The binder covers a mostly helical surface of tubulin-specific chaperone A from Saccharomycetales, where positively charged arginines and lysines lie among exposed leucines. It is a nanobody (VHH) of 122 residues, with three binding loops, CDR1 to CDR3, set on a framework.

Target sequence: MAPSKLDIKVKALQRLLREKTYYAKELDKQQKHLDSMKAGEGDEYEIKKQSELVAESKRMIPELEKKIETHKMELRKILDEYKGDENTELARRLI

Starting binder: QVQLVESGGGLVQAGASLRLSCAASGSIDDDDLFLLGWYRQAPGKQRELVAAILSTDGGINYADSVKGRFTISRDRAKNMVYLQMNSLKPEDTAVYYCNFLDISDDGNTESWGQGTQVTVSS

Predicted structure:
């Protein structure tokens, strides 16, 4: 069965949300590791490297938020015009 | 398995406020992606979404009929979900159900509470 336009967009939005969840978890771990290194006798070079990892993860989250918002807007437009028989409840919960 | 128990329903007059509570228990990982929310079903009507909150970013969605009057909120520490209902109207009369939907994978596992009756008299 070929997926519908609605189903494709819902799944794309779910994938983006899962990806953001992953990076949020990674950022939390990376930040805690950095804090531990700073509190202990961590090597300054390794602290700098860990800080750069934290910074990269911090940049990824706003990028994902922008993509998520774009997909929500597109999904809202699909739902506003939708006249089919598919279940739209998950889509409506996500937007 | 997630279990949901609603409370706070009752009989009130139009214009009144009411706060519903939902205690969630079981295997909930706050770092996972899931939806918590409220549905309602009036006599002779289909169950309809009232409000939902997304676990990770706190995104909130309301049915158009309740926007500006109802507020969903969550207390993560207590595993509680609340629905503050202000300016109640007779058409808000329904059984209100708490809902959990796991969307962290393609399984889409869903749980429902037993419901709590809200009756708004004119």
């Amino acid at each position: 069965m070929a997926p519908s336009k609605l189903d494709i967009k819902v799944k794309a939005l779910q994938r983006l949300l899962r990806e953001k969840t992953y990076y949020a978890k990674e950022l939390d771990k990376q930040q805690k590791h950095l804090d531990s290194m700073k509190a202990g006798e961590g090597d300054e070079y390794e602290i700098k490297k860990q800080s750069e990892l934290v910074a990269e993860s911090k940049r990824m989250i706003p990028e994902l938020e922008k993509k998520i918002e774009t997909h929500k807007m597109e999904l809202r437009k699909i739902l506003d015009e939708y006249k089919g028989d598919e279940n739209t409840e998950l889509a409506r919960r996500l937007i | 398995q997630v279990q949901l128990v609603e409370s706070g329903g009752g009989l009130v007059q139009a214009g009144a406020s009411l706060r519903l509570s939902c205690a969630a228990s079981g295997s909930i990982d706050d770092d996972d992606l899931f939806l918590l929310g409220w549905y309602r079903q009036a006599p002779g009507k289909q169950r309809e979404l009232v409000a939902a909150i997304l676990s990770t970013d706190g995104g909130i969605n309301y049915a158009d009929s309740v926007k500006g009057r109802f507020t969903i909120s969550r207390d993560r520490a207590k595993n509680m979900v609340y629905l503050q209902m202000n300016s109640l109207k007779p058409e808000d009369t329904a059984v209100y159900y708490c809902n959990f939907l796991d969307i962290s994978d393609d399984g889409n596992t869903e749980s429902w509470g037993q419901g709590t009756q809200v009756t708004v008299s004119s």

All structures and binding effects described here are computed, not measured. Numbering runs sequentially along each chain, without an antibody scheme.

At the start, CDR1 meets the target's Leu17, Arg18 and Lys25, CDR2 reaches Thr21 and Ile95, and CDR3 bonds to Arg18. All three loops and the framework touch the target's Arg93. Substitutions are always in the binder, and each variant is built on the running best and compared with it.

## Variant 1

D57E, L101F and N108V come first. The binder's Asp57 grazes target Lys20 and Lys72, Leu101 rests on Arg93, and Asn108 brushes Gln14. Is this variant worse at binding than the starting design?

Yes, it is predicted to be far worse. No reliable bound arrangement emerges, so there are no contacts to explain the loss. The starting design stays.

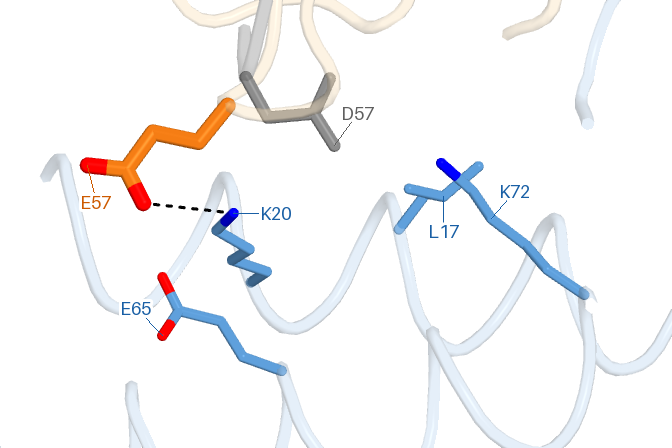
D57E with target Leu17, Lys20 and Lys72, showing the old side chain in gray, the new one in orange and target residues in blue. In every panel, a dashed line is a polar contact in that particular model; a bond that most other predictions lack is treated as absent in the text.

## Variant 2

D57E returns with G59L and I103L. The binder's Asp57 only skims target Lys20 and Lys72, Gly59 has no steady partner, and the Ile103 backbone bonds to Arg18. What does this trio do to the interaction?

It tightens the predicted interaction and becomes the running best. Glu57 lies against target Leu17 and forms a salt bridge with Lys20. Leu59 covers target Leu94 and Ile95, while Leu103 meets Leu90 and Gln14, bonding to the latter through its backbone. Burying more hydrophobic surface probably helps, though no single substitution can take the credit.

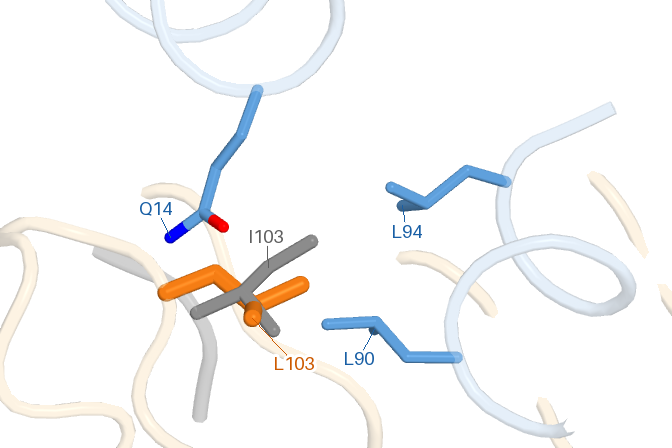
I103L with target Gln14, Leu90 and Leu94.

## Variant 3

L101F and L103Y put aromatic rings in CDR3. Leu101 lightly touches target Leu90 and Arg93, while Leu103 sits against Gln14 and Leu90. Better binder, worse binder, or equivalent?

A far worse binder, by prediction, with no dependable placement on the target. The rings may be too bulky here, and both variants containing Phe101 so far fare alike.

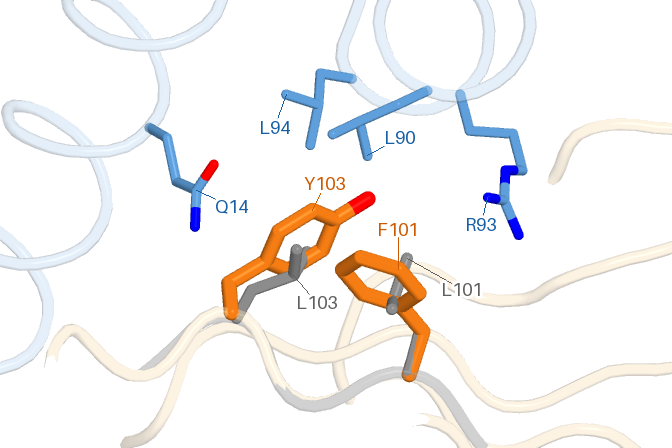
L103Y and L101F laid onto the earlier design's pose, with target Gln14, Leu90, Arg93 and Leu94.

## Variant 4

D32N and L33S alter CDR1, where Asp32 pairs with target Lys25 and Leu33 rests on Leu17 and Arg18. Is binding stronger or weaker?

Much weaker, as computed. Asn32 loses the salt bridge and merely grazes target Thr21, while Ser33 keeps Arg18 but gives up Leu17. Losing a charge pair and a hydrophobic contact together is the likely cost.

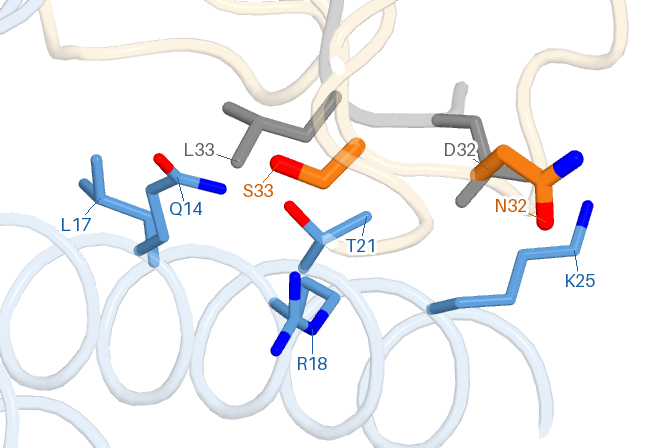
L33S and D32N with target Leu17, Arg18, Thr21 and Lys25.

## Variant 5

Next are L33T, L35M and S104E. The binder's Leu33 contacts target Leu17 and Arg18, Leu35 leans on Arg93, and Ser104 brushes Arg18. Does this variant bind worse than the running best?

Yes, its predicted binding is worse. Thr33 keeps both partners and hydrogen-bonds to target Thr21, and the Glu104 backbone bonds to Arg18, but Met35 hardly reaches Arg93. The binder shifts and loses its salt bridges to target Lys25, which may outweigh the new bonds.

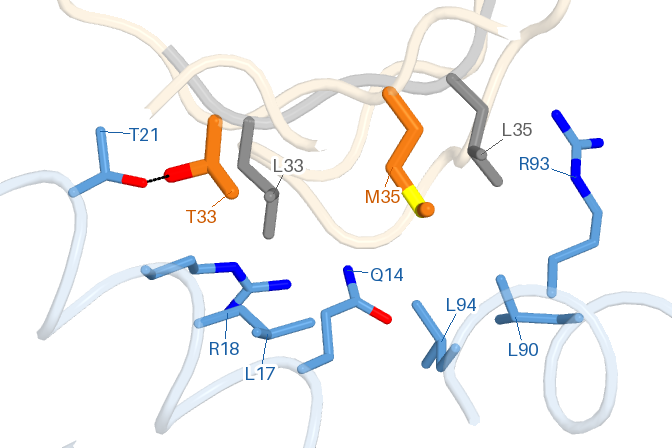
L33T and L35M with target Leu17, Arg18, Thr21 and Arg93.

## Variant 6

E57Y and N61Q change CDR2. Glu57 touches target Leu17 and pairs with Lys20, while Asn61 hydrogen-bonds to the Arg93 backbone. What happens to the interaction?

It is predicted to loosen. Tyr57 lies against target Leu17 and Lys20 without a charge to offer, and the longer Gln61 loses the backbone bond. The binder's Asp32 also loses its bridge to Lys25, so missing polar contacts plausibly account for the decline.

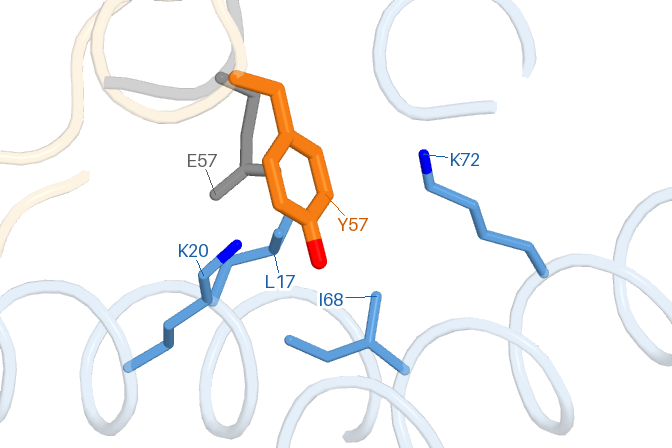
E57Y with target Leu17, Lys20, Ile68 and Lys72.

## Variant 7

T56L replaces a threonine that touches and hydrogen-bonds to target Thr21, and S104P replaces a serine that skims Arg18. Is the result better, worse, or equivalent?

Far worse, in the prediction. Leu56 still touches target Thr21 but lacks the bonding hydroxyl. Pro104 makes backbone bonds to target Gln14 and Arg18, while its neighbours Leu103 and Asp105 lose theirs, although Asp105 gains a salt bridge to Arg18. Proline's rigid ring may bend CDR3 unfavorably.

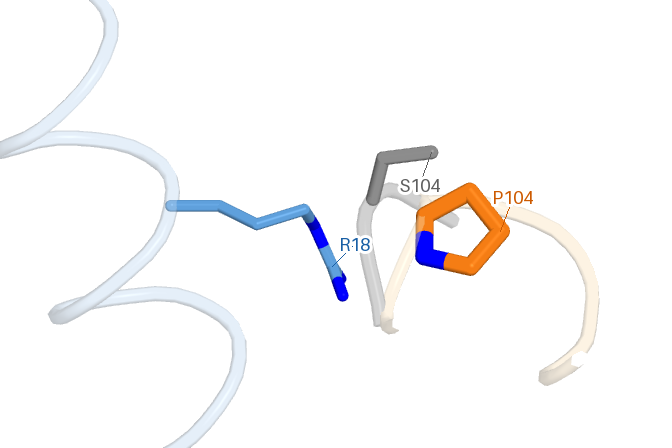
S104P with target Arg18.

## Variant 8

D31H changes an aspartate resting on target Lys25, and A52G trims an alanine that just reaches Arg93. Stronger binding or weaker?

Stronger, as modelled, and both substitutions join the running best. His31 has no steady target contact, and Gly52 remains marginal. Elsewhere, the binder's Asp32 settles against Lys25 and its Leu36 backbone bonds to Arg93, while Asp29 loses a salt bridge to Lys25. The benefit may be indirect, as the contacts do not clearly explain it.

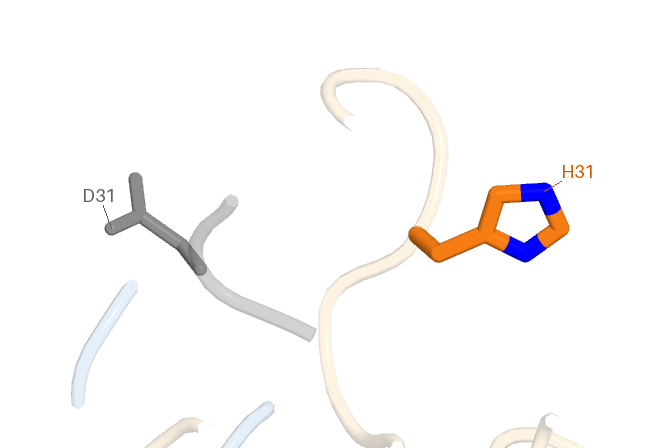
D31H, with the old binder laid onto the new pose and no target residue near enough to draw.

## Variant 9

L35M and N108D replace a leucine lying on target Arg93 and an asparagine at the edge of Gln14 and Leu90. Is this variant worse than the running best?

Yes, it is expected to bind far worse. Yet Met35 contacts target Leu90, Arg93 and Leu94, and Asp108 hydrogen-bonds to Gln14. These added contacts leave the loss unexplained, a reminder that touching more of the target need not help.

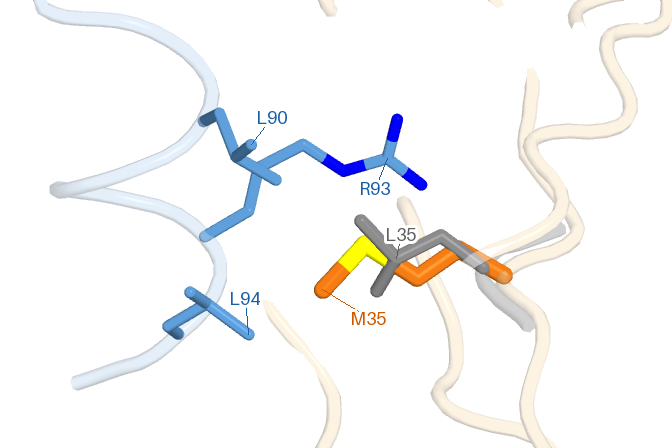
L35M with target Leu90, Arg93 and Leu94.

## Variant 10

L54S and T56P alter CDR2 residues that now only graze the target, at Leu94 and Thr21 respectively. What do they do to the interaction?

They tighten the computed interaction, and both are carried forward. Ser54 and Pro56 scarcely touch the target, but CDR1 gains: the Asp30 and Asp32 backbones bond to target Lys25 and Thr21, and Leu33 reaches Gln14. The binder's Glu57 leaves Leu17 and Lys20. A reshaped CDR2 may let CDR1 sit more snugly.

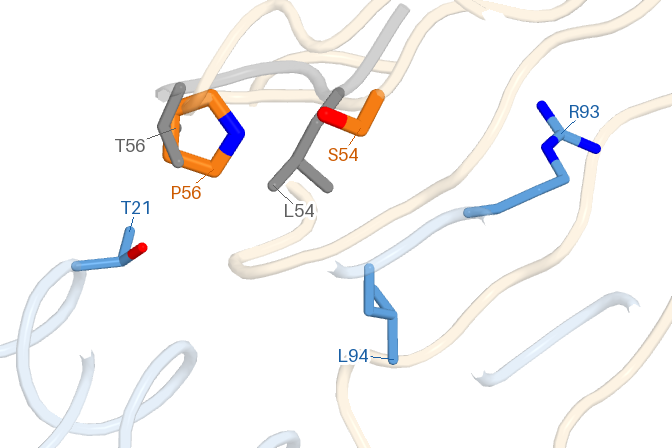
T56P and L54S with target Thr21, Arg93 and Leu94.

## Variant 11

L35H puts a polar ring where leucine meets target Arg93, and D105E lengthens an aspartate that brushes Gln14 and Arg18. Which word fits the binding, stronger or weaker?

Weaker, by a wide predicted margin, and no trustworthy complex emerges. Together with the methionine variants, this suggests that position 35 prefers leucine, although it is never changed alone.

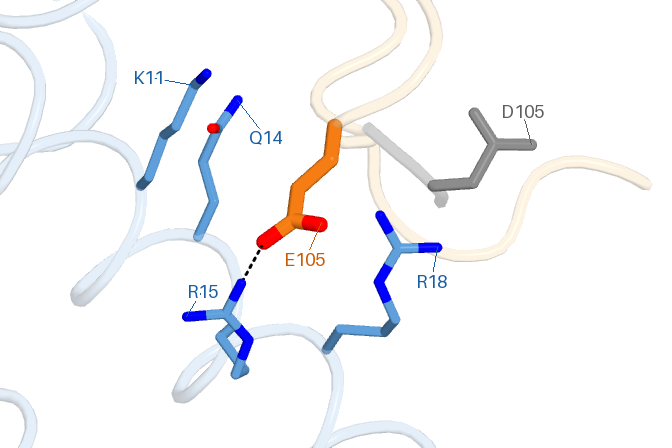
D105E with target Lys11, Gln14, Arg15 and Arg18.

## Variant 12

D32G and L33R revisit CDR1. Asp32 now holds target Thr21 and Lys25, and Leu33 nestles among Gln14, Leu17 and Arg18. Does the variant bind better, worse, or equally well?

Far worse, according to the prediction, which finds no convincing way to seat it. Removing an acid beside target Lys25 and adding a positive charge beside Arg18 probably both work against this basic surface.

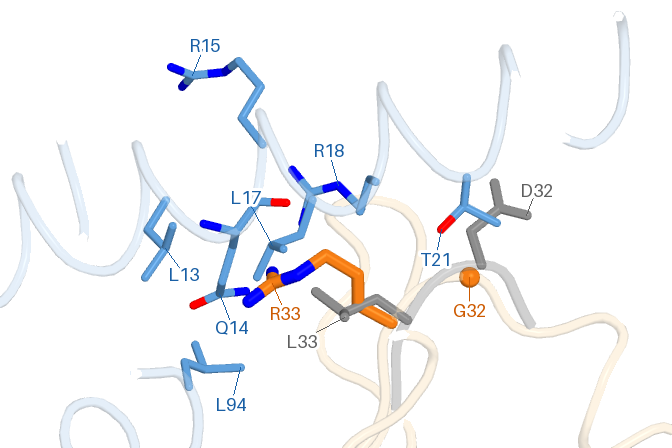
L33R and D32G laid onto the earlier design's pose, with target Gln14, Leu17, Arg18 and Thr21.

## Variant 13

D32Q neutralizes the aspartate that engages target Thr21 and Lys25, while L101D puts a charge where leucine skims Leu90. Is binding worse than in the running best?

Yes, it is computed to be far worse, and the binder's placement is uncertain. Glutamine cannot form a salt bridge, and position 101 may need a moderately sized hydrophobic side chain, which would also fit the phenylalanine results.

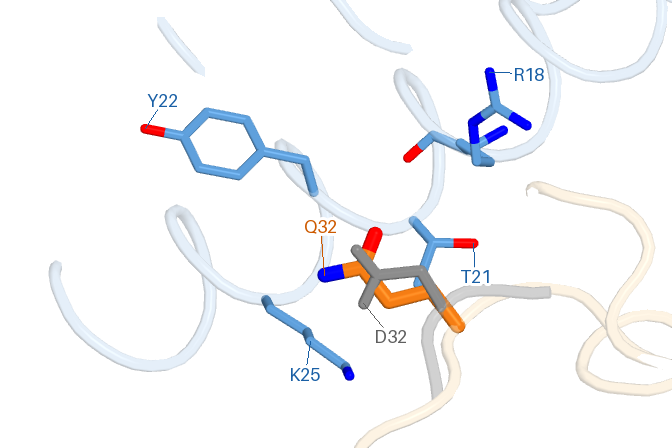
D32Q laid onto the earlier design's pose, with target Arg18, Thr21, Tyr22 and Lys25.

## Variant 14

D32L, E57L and N108S come together. The binder's Asp32 and Glu57 form salt bridges with target Lys25 and Lys72, and Asn108 hydrogen-bonds to Gln14. How does the interaction respond?

The modelled interaction loosens. Leu32 contacts target Arg18, Thr21 and Tyr22, Leu57 covers Leu17 and Leu94, and Ser108 has no lasting partner. The added packing apparently fails to repay the lost salt bridges and hydrogen bond.

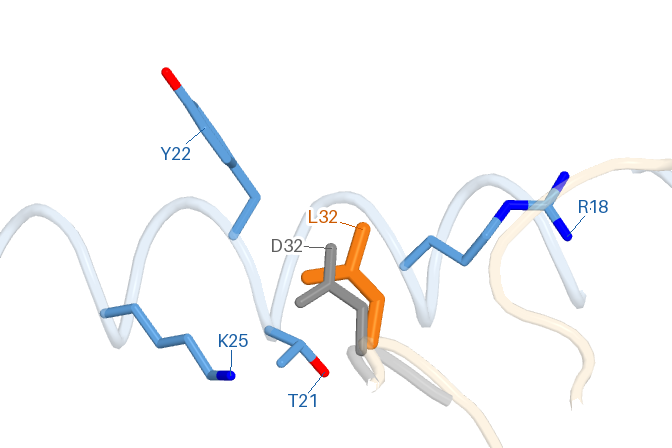
D32L with target Arg18, Thr21, Tyr22 and Lys25.

## Variant 15

H31D and L59G restore starting residues, alongside D32N. His31 grazes target Lys25, Asp32 holds Thr21 and Lys25, and Leu59 covers Leu94 and Ile95. Is this a better binder, a worse one, or an equivalent?

A worse one, by prediction. Asp31 touches target Lys25, Asn32 hydrogen-bonds to it, and the binder's Asp29 takes over the salt bridge. Gly59 makes no steady contact, so uncovering the target's hydrophobic patch may be part of the cost.

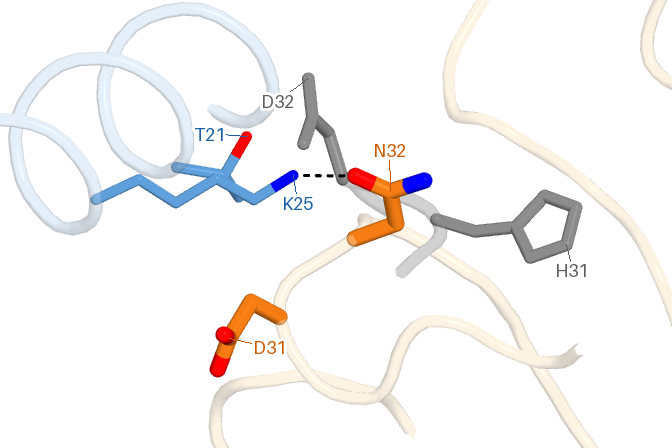
D32N and H31D with target Thr21 and Lys25.

## Variant 16

L103I and D105G change CDR3. Leu103 rests on target Leu90 and bonds to Arg18 through its backbone, while Asp105 brushes Gln14 and Arg18. Does binding grow stronger or weaker?

Weaker, as computed. The Ile103 and Gly105 backbones bond to target Gln14 and Arg18 respectively, but the Leu90 contact goes, as do CDR1's backbone bonds to Thr21 and Lys25. Isoleucine branches closer to the backbone than leucine and may reach Leu90 less well.

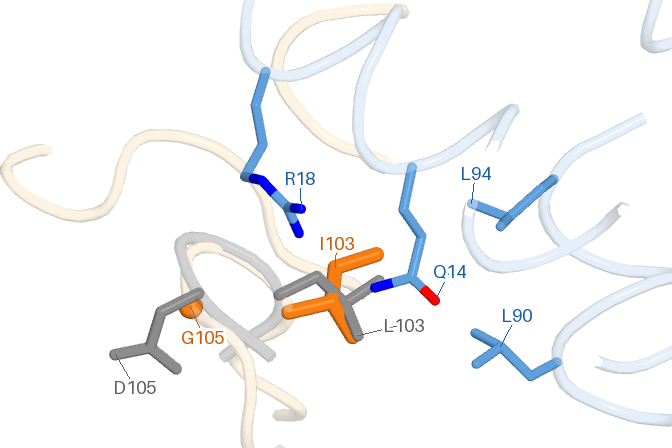
L103I and D105G with target Gln14, Arg18, Leu90 and Leu94.

## Variant 17

L36F enlarges a leucine whose backbone bonds to target Arg93, and S104H replaces a serine that just reaches Arg18. Does this variant fall below the running best?

Yes, its predicted binding is far worse. Phe36 keeps the backbone bond, and His104 stays peripheral. The salt bridge to target Arg18 passes from the binder's Asp106 to Asp105, and Asp30 loses its bond to Lys25. These modest changes do not explain so large a drop.

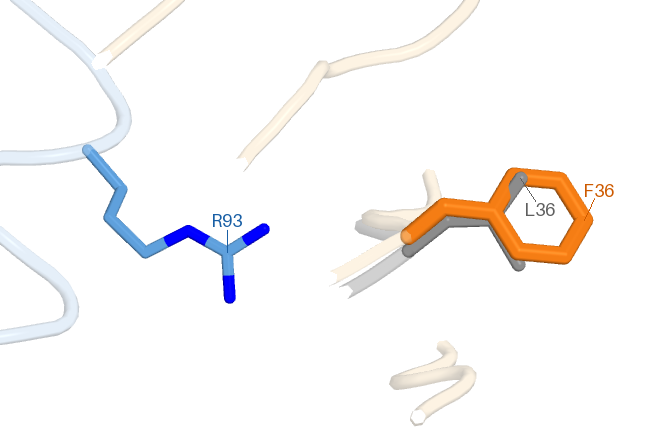
L36F with target Arg93.

## Variant 18

H31Q, L36E and P56N span CDR1 and CDR2. His31 and Pro56 lightly touch target Lys25 and Thr21, and the Leu36 backbone bonds to Arg93. What becomes of the interaction?

It loosens greatly in the prediction, and the binder sits differently. Gln31 and Glu36 have no steady partners, while Asn56 meets the target's Glu56 and Ser57, outside the original site. A charge at position 36 might unsettle the base of CDR1.

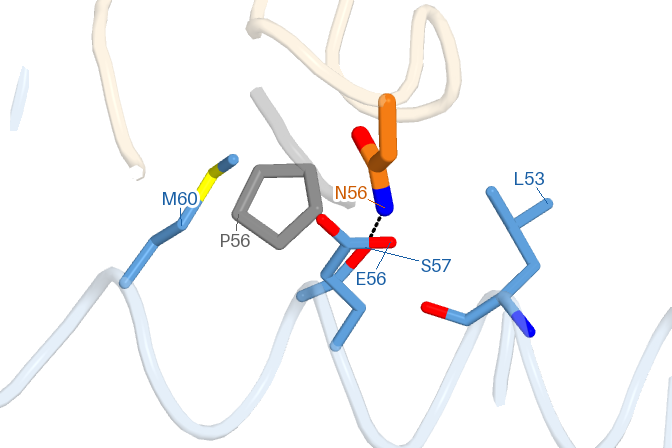
P56N, with the old binder laid onto the new pose, beside target Leu53, Glu56, Ser57 and Met60.

## Variant 19

L59I and N61R replace the leucine covering target Leu94 and Ile95 and the asparagine lying against Arg93. Is binding stronger or weaker?

Neither: it is predicted to be about equal, and the running best stays. Ile59 only skims the hydrophobic patch, while Arg61 keeps target Arg93 and hydrogen-bonds to the Arg92 backbone. The gain and loss may cancel.

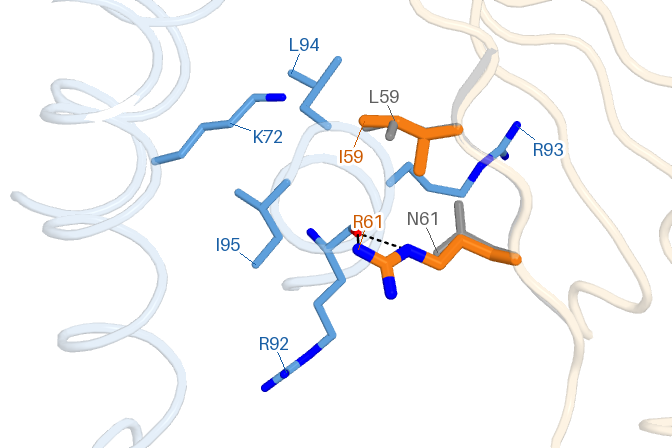
L59I and N61R with target Arg92, Arg93, Leu94 and Ile95.

## What this target wants

The overall best is variant 10, predicted to bind far better than the start and with a confidently modelled interface. It carries D31H, A52G, L54S, T56P, D57E, G59L and I103L.

Final binder: QVQLVESGGGLVQAGASLRLSCAASGSIDDHDLFLLGWYRQAPGKQRELVAGISSPEGLINYADSVKGRFTISRDRAKNMVYLQMNSLKPEDTAVYYCNFLDLSDDGNTESWGQGTQVTVSS

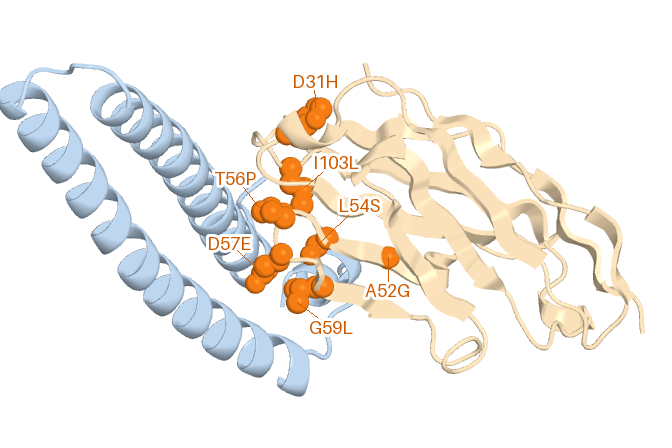
The final complex, with the target pale blue, the binder pale orange and side chains that differ from the start as orange spheres.

Because substitutions always come in groups, preferences at single positions are inferences. The predictions favor acidic binder residues facing the target's positive charges: Asp32 at Lys25 above all, with Asp106 at Arg18 and Glu57 at Lys72. They also favor binder leucines for packing: Leu33 against Gln14, Leu17 and Arg18, Leu35 on Arg93, Leu59 over Leu94 and Ile95, and Leu103 on Leu90. The target's Arg93 is a hub, held also by the binder's Leu36 backbone, Tyr39, Leu49 and Asn61. Small residues at binder positions 52 and 54 and proline at 56 accompany gains despite little direct contact.

The predictions argue against removing the binder's charge at 32, making 33 polar or basic, replacing leucine at 35 or 36, and placing aromatic rings at 101 or 103 or an acid at 101. They favor a binder that keeps its salt bridges while covering the target's hydrophobic patches with side chains of moderate size.